Nanobody mutations at a helical site on a TrmH-family RNA methyltransferase

The site on this TrmH-family RNA methyltransferase from Sutterellaceae poses a mixed chemical problem. Its helices expose alanine, valine and phenylalanine among charged side chains, so a binder must cover nonpolar surface while finding partners for the polar groups nearby. Every structure and effect described here is predicted, and none comes from a binding measurement.

Target sequence: MSRTIIESDANPRMKRWRKLAKEARAVKREGATLIEGIHLAESALENPKIAVDAVLLSEKTATDEALDLAEALMREKNARVYVLADRLYDELAPVEHGVGIMCEMPVPKTDALDFGSADVLYLDGIQDAGNAGTLIRTAVAAGFRTIAASPGTAQLWAPKVLRAGMGAHFGARIFEGVTPEAFRGAFKGQILAADARGGENLFTAPMATDGPVAWIMGAEGPGVSDAALAVADARRLIPIEAACESLNVGAAAAVCLFETRRRRMI

Starting nanobody (VHH) sequence: QWQLVESGGGLVQAGGSLRLSCTASGFNSDDIIWGWYRQTAGNEREWVAFITPDDGTIYADSVKGRFTISRDNAKNTVYLQMNSLKPEDTAVYYCAALNLDEFSMSWGQGTPVTVSS

In silico complex, binder last:
């Protein structure tokens, strides 16, 4: 296995990777990102549509499983293998107790804004990386494999979002920088906003069954923006006890998407 | 693929109780969103309750205070404790699960519950 050893903070590759790990703007500017750990690396290996440009190994802490996977990625994806001094690797890693493998991959390019007949999850101002990743994970699990995100939403291909997504990104089409107005113009179905402040009961209100459905999910604090509400066909609320409980945004999405799938089964 | 099997249904008099169980086979995951739905003859399935991986629970207004959803991850099982049953609760009860690790959703075959007046 051909390996390049990286031991210096001044190495140009190390400087670039540091920015990718820490700066969402660098991910967008470079069109590249980092994924961490065995699960994501295996998911990338197994997906023929996902390219991998580099494998980054921790010199002394990379496990035998990580080393085997690096060889597979070099063979199957033509990835270049780099071995980093542990202190340099640890600067890039999103967690302290990783298994000593990361990969650099190009961000998949998005096509023109065309959703076809797909159901869509629209992320409105979701800035928390954990929530963004959880929402993508939930959407893909529920069969909503097309994700659109407002300009105010976190960089969905950022390493922290990818980690929270647990491989779901690779099963989805992801459109970023989509304003509510552009979304309305491109989406040819019913748009529903999940809005705890108002709207009809999710479980009793009608929902389209003969065309695609989109759900707008807002941030936990501010909720769905006024701009996104203005393009929604209807608002829906989940009827919970207001005095004692609220749902995190991931759970709210799961309930909405679960109900959408239920109505189409019978 | 993985499967869900409900049990615990049957005939009970109004005011009585039943406990439904639903067990998943073919996988082992703590990251499942469980749901219960029910269906009366000639009608669409309606939602009853959900439980999330962090133990958040949500109930339909018609069952709040009477039904309790819970889970046991070691057994890959979700439960629905149904108390103070009414004739209107008569339905086939279906469990559903959204598996966040395998990115899939499944339904059970249903277990009938009859509440006599």

Residues are numbered sequentially along each chain, without an antibody numbering scheme. In the starting model, the binder's CDR2 loop, CDR3 loop and framework converge on target F258. Binder D31 and D101 form salt bridges with target R137, and binder E44 forms one with target R262.

With I58M and F103L together, the binder is predicted to end up binding about as well as before. In CDR2, methionine keeps the contact with target L247 but trades I240 for V255. In CDR3, leucine meets target V140, A141 and A168, just as phenylalanine does. The starting sequence remains the best design so far.

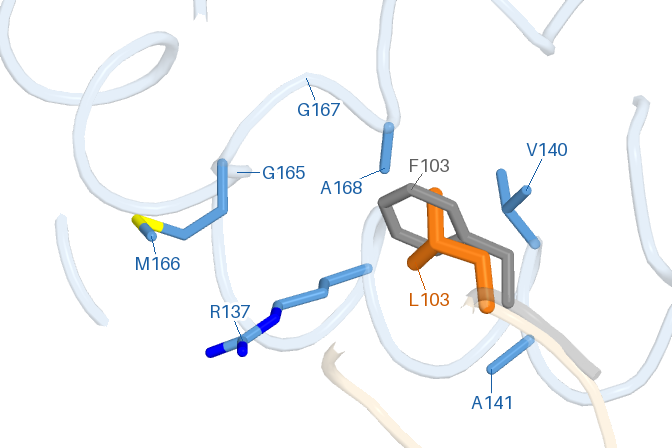
Binder F103L is shown with target R137, V140, A141 and A168, with the old side chain gray, the new one orange and target residues blue. Only one of the repeated predictions is pictured each time, with dashes for its possible hydrogen bonds; the discussion ignores those that don't recur across predictions.

In the F103L single mutant, predicted recognition of the target is better. Leucine rests against target V140 and A168, although the contact with A141 drops away. A smaller aliphatic group may fit this nonpolar patch more comfortably than a rigid ring. The result also suggests that I58M offsets the benefit in the double mutant. F103L is carried forward.

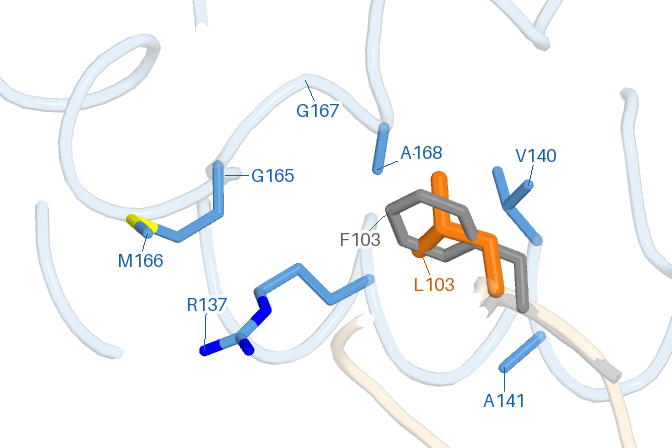
Binder F103L is shown among target R137, V140, A141 and G165 to A168.

For S104E against the best design so far, the computed outcome is negative for binding. Both serine and glutamate at this CDR3 position only graze target A141, and binder L98 gains a contact with target A254, so the contacts do not explain the loss. One possibility is the cost of bringing an unpaired charge near nonpolar surface. Serine stays.

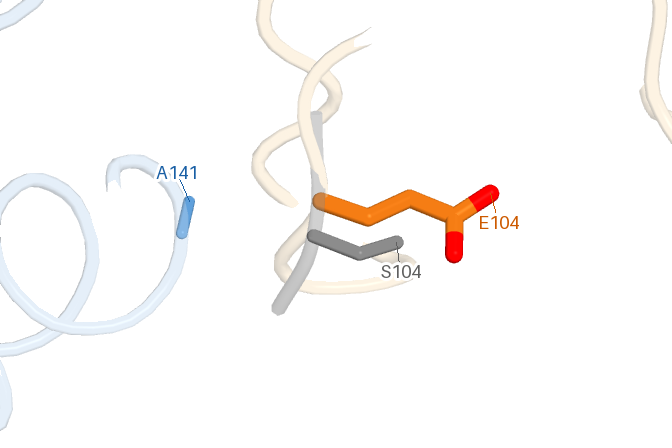
Binder S104E is shown beside target A141.

The modelled interaction between the target and the I58L mutant is essentially unaffected. Leucine still lies against target I240 and L247, though it no longer reaches V255. This hydrophobic patch seems to tolerate different branching in a side chain of the same size. The mutation is not kept.

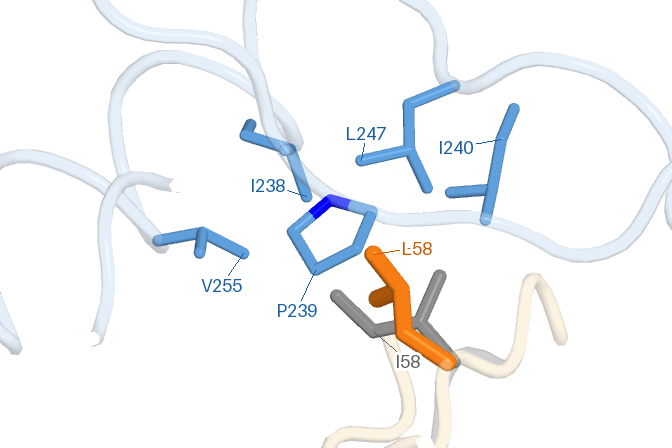
Binder I58L is shown with target I238, P239, I240, L247 and V255.

After L100Y and L103A, the binder is expected to bind far more loosely. Tyrosine adds a hydrogen bond to target T138 and a contact with A141, but the backbone hydrogen bond from binder position 100 to target R137 disappears. Alanine gives up target V140 and A168 and instead makes a backbone hydrogen bond to R145. CDR2 also loses contacts with target I240, A251 and V255. The new polar bonds apparently cannot repay these losses, though neither mutation can be blamed alone. Both are dropped.

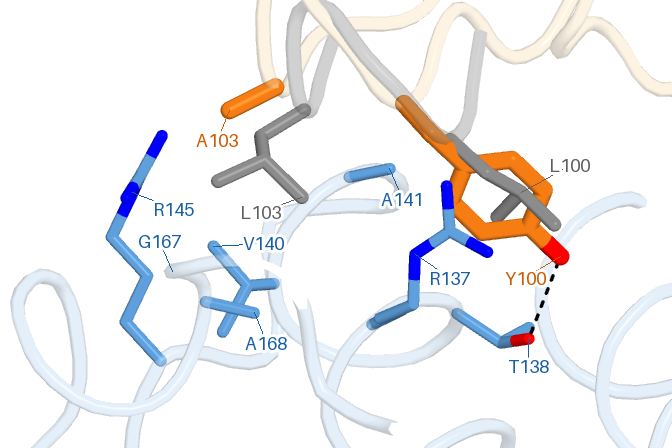
Binder L100Y and L103A are shown with target R137, T138, V140, A141, R145 and A168.

As for M105W, the binder ends up with much worse predicted binding. The CDR3 methionine lies along target F258 and R261, whereas tryptophan cannot be placed reliably in the model. A bulky indole may not fit where a flexible chain does, but the uncertain structure leaves that explanation tentative. Methionine is retained.

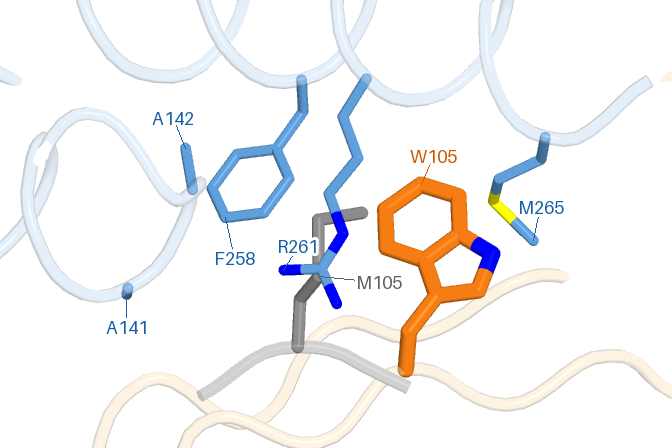
Binder M105W is shown with target A141, A142, F258, R261 and M265.

In the D54E mutant, computed recognition of the target is intact. Either acidic side chain at this CDR2 position makes only marginal contact with target N248. The charge is conserved and the extra methylene finds no new partner, which is consistent with the similar outcome. Aspartate stays.

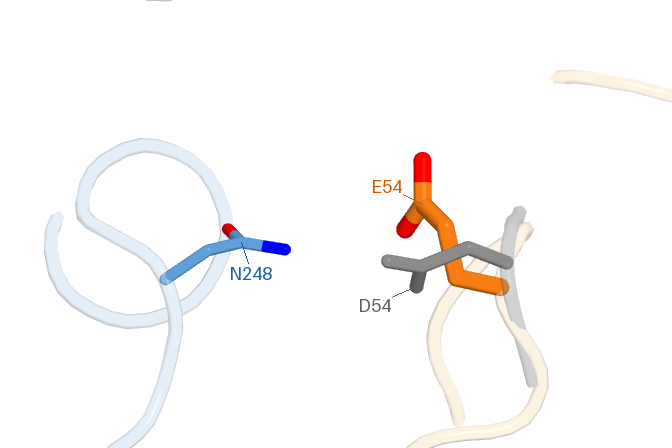
Binder D54E is shown next to target N248.

Comparing N99D with the best design so far gives a negative result for predicted binding. This CDR3 residue merely brushes target A141 in either form. Elsewhere, CDR2 loses contacts with target A251 and V255, while binder R45 and M105 gain target M265 and A142, respectively. The added charge may shift how the binder sits, although the local contacts offer no explanation. Asparagine is kept.

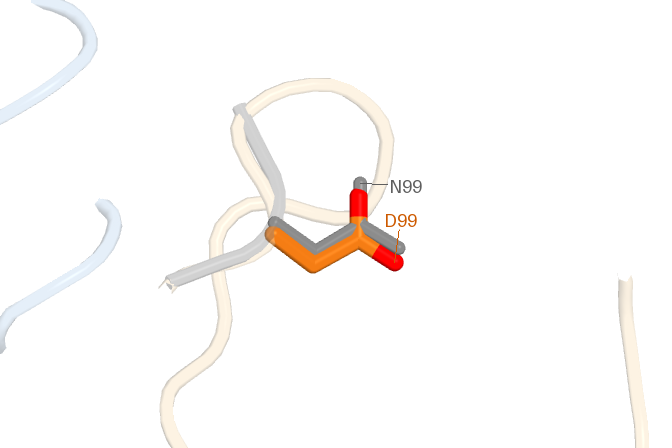
Binder N99D is shown with no target residue close enough to be drawn.

The predicted interaction between the target and the L98I mutant suffers. In CDR3, leucine spans target T138, A141, A142 and F258, while isoleucine reaches only A141 and F258. Binder M105 picks up target A142, apparently without making up the difference. Since the two side chains are isomers, shape probably matters here, with branching next to the backbone fitting less well. Leucine stays.

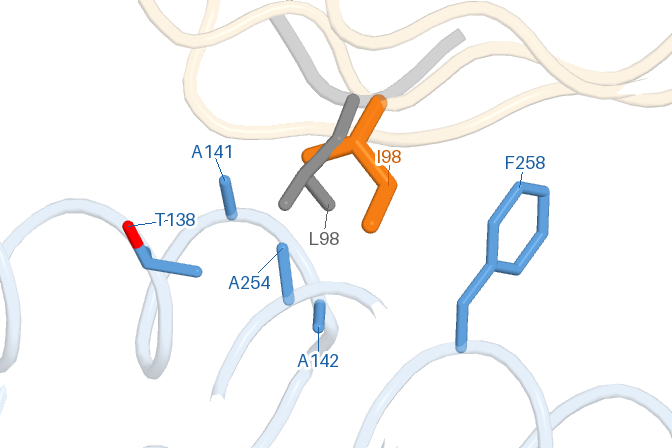
Binder L98I is shown with target T138, A141, A142, A254 and F258.

After T52S and G56Q, the binder is expected to bind more tightly. Both lie in CDR2, where glycine has no lasting contact with the target. Glutamine reaches a target loop, hydrogen bonding to the backbone of S246 and N248, making a further hydrogen bond to N248 and leaning on L247. Its amide can both donate and accept hydrogen bonds, which suits exposed loop backbone. Serine largely withdraws from target A251, and binder W47 gains target P239. The glutamine contacts offer a plausible explanation, but neither mutation is tested alone. Both join F103L in the best design so far.

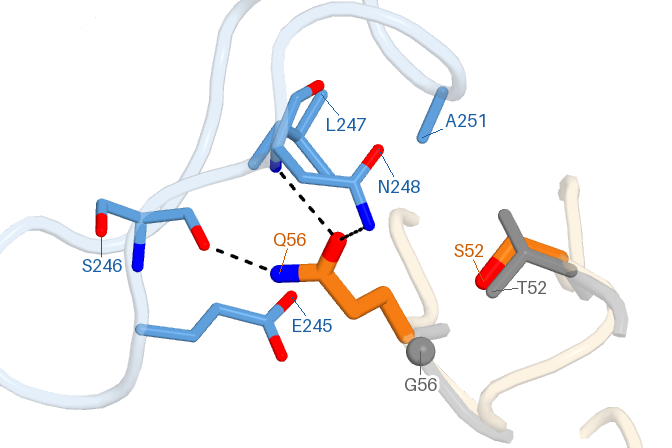
Binder G56Q and T52S are shown with target E245, S246, L247, N248 and A251.

For S104E on this updated background, the computed effect on binding is negative. As before, neither side chain does more than skim target A141, and the contacts reveal no cause. The repeat suggests that the penalty persists regardless of the CDR2 changes. The mutation is discarded.

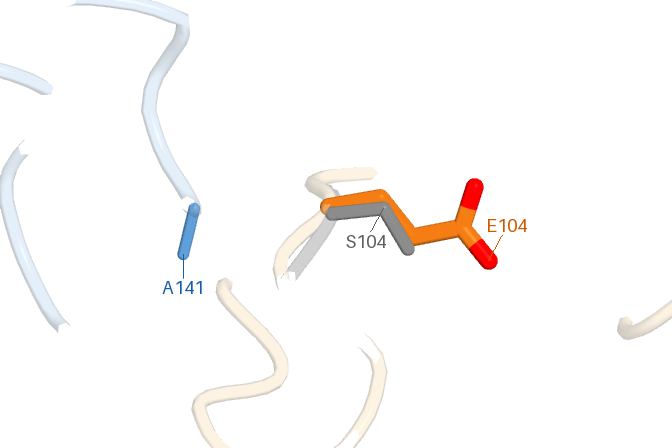
Binder S104E is shown near target A141.

The modelled interaction between the target and the mutant combining I58L with S104E weakens. Leucine keeps target I240 and exchanges V255 for I238, while glutamate stays at the fringe of A141. The binder framework loses the hydrogen bond from Y37 to target E259, along with the contacts of W47 with target P239 and of K64 with target E241. The earlier single mutants point to S104E as the likelier cause. Neither mutation is adopted.

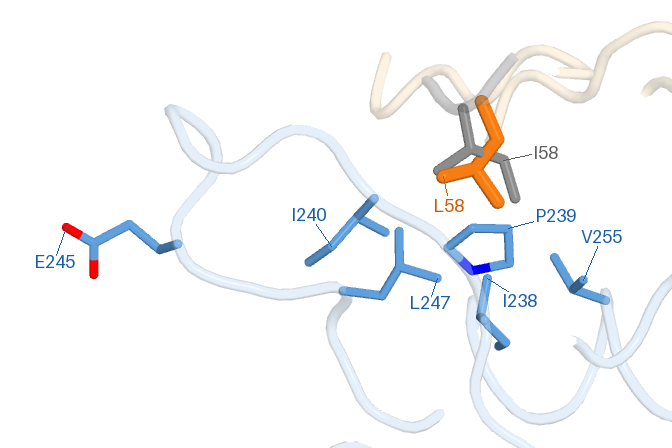
Binder I58L is shown with target I238, P239, I240, E245, L247 and V255.

After D54E, now made alongside binder S52 and Q56, binding is predicted to stay much as before. Here both aspartate and glutamate hydrogen bond to target N248, so either length appears able to present the carboxylate. Binder W47 loses target P239 with little apparent cost. The best design so far is unchanged.

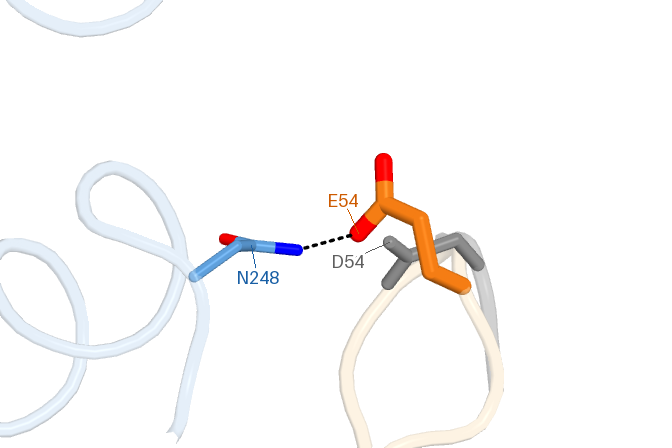
Binder D54E is shown alongside target N248.

As for L98F, the binder is computed to end up binding far worse. Phenylalanine keeps target A142 and F258 but loses A141, while binder I58 gains target I238. Taken with L98I, this suggests a space closely matched to leucine, where hydrophobicity alone is insufficient and a ring fits especially poorly. Leucine is retained.

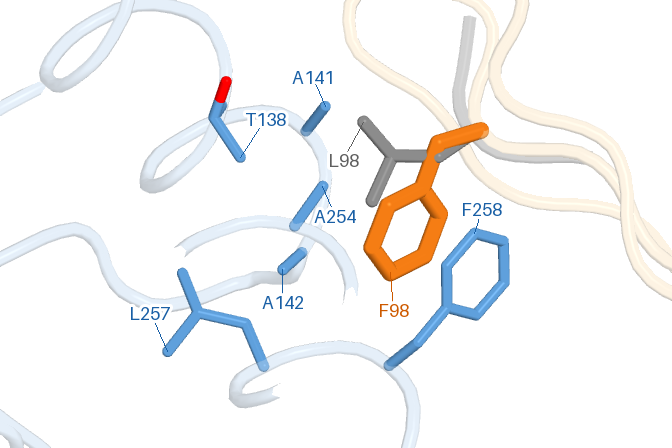
Binder L98F is shown with target T138, A141, A142, A254, L257 and F258.

In the Y59V mutant, predicted recognition of the target is preserved. The CDR2 tyrosine has only a glancing contact with target P239, and valine has no consistent partner. Binder W47 also loses its contact with that proline. Position 59 thus appears peripheral to binding, and the mutation is not carried forward.

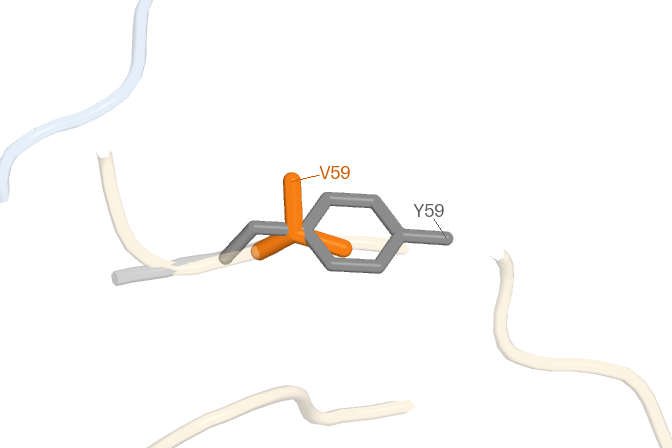
Binder Y59V is shown with no target residue near enough to appear.

The best design overall carries T52S, G56Q and F103L. Its predicted binding is far better than that of the starting nanobody, and its interface is modelled with confidence.

Final sequence: QWQLVESGGGLVQAGGSLRLSCTASGFNSDDIIWGWYRQTAGNEREWVAFISPDDQTIYADSVKGRFTISRDNAKNTVYLQMNSLKPEDTAVYYCAALNLDELSMSWGQGTPVTVSS

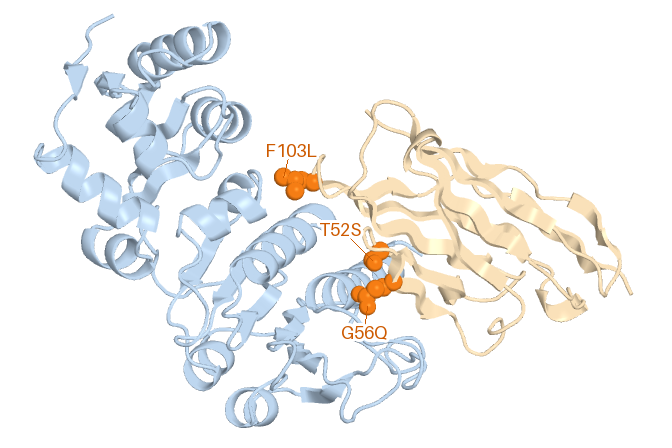
The whole final complex is shown with the target pale blue, the binder pale orange and the side chains changed by T52S, G56Q and F103L as orange spheres.

For this target, the predictions favor a hydrophobic center with well-matched shapes. Binder F50, A96, L98 and M105 surround target F258, with leucine preferred at 98 and methionine preferred to tryptophan at 105. Leucine at binder position 103 suits target V140 and A168, and either isoleucine or leucine at 58 can cover target I240. The framework tryptophans extend this surface, W47 over target F203 and W107 over target R262 and M265.

Around that center, the favored design supplies polar partners. Binder D31, D101 and the L100 backbone engage target R137, binder E44 and R45 hold target R262, and binder Y37 bonds to target E259, although none of these is varied on its own. At the target loop from S246 to N248, the models favor binder Q56 together with S52, and accept either acidic residue at 54. They argue against adding negative charge at binder positions 99 or 104, placing isoleucine or phenylalanine at 98, putting tryptophan at 105, or combining tyrosine at 100 with alanine at 103.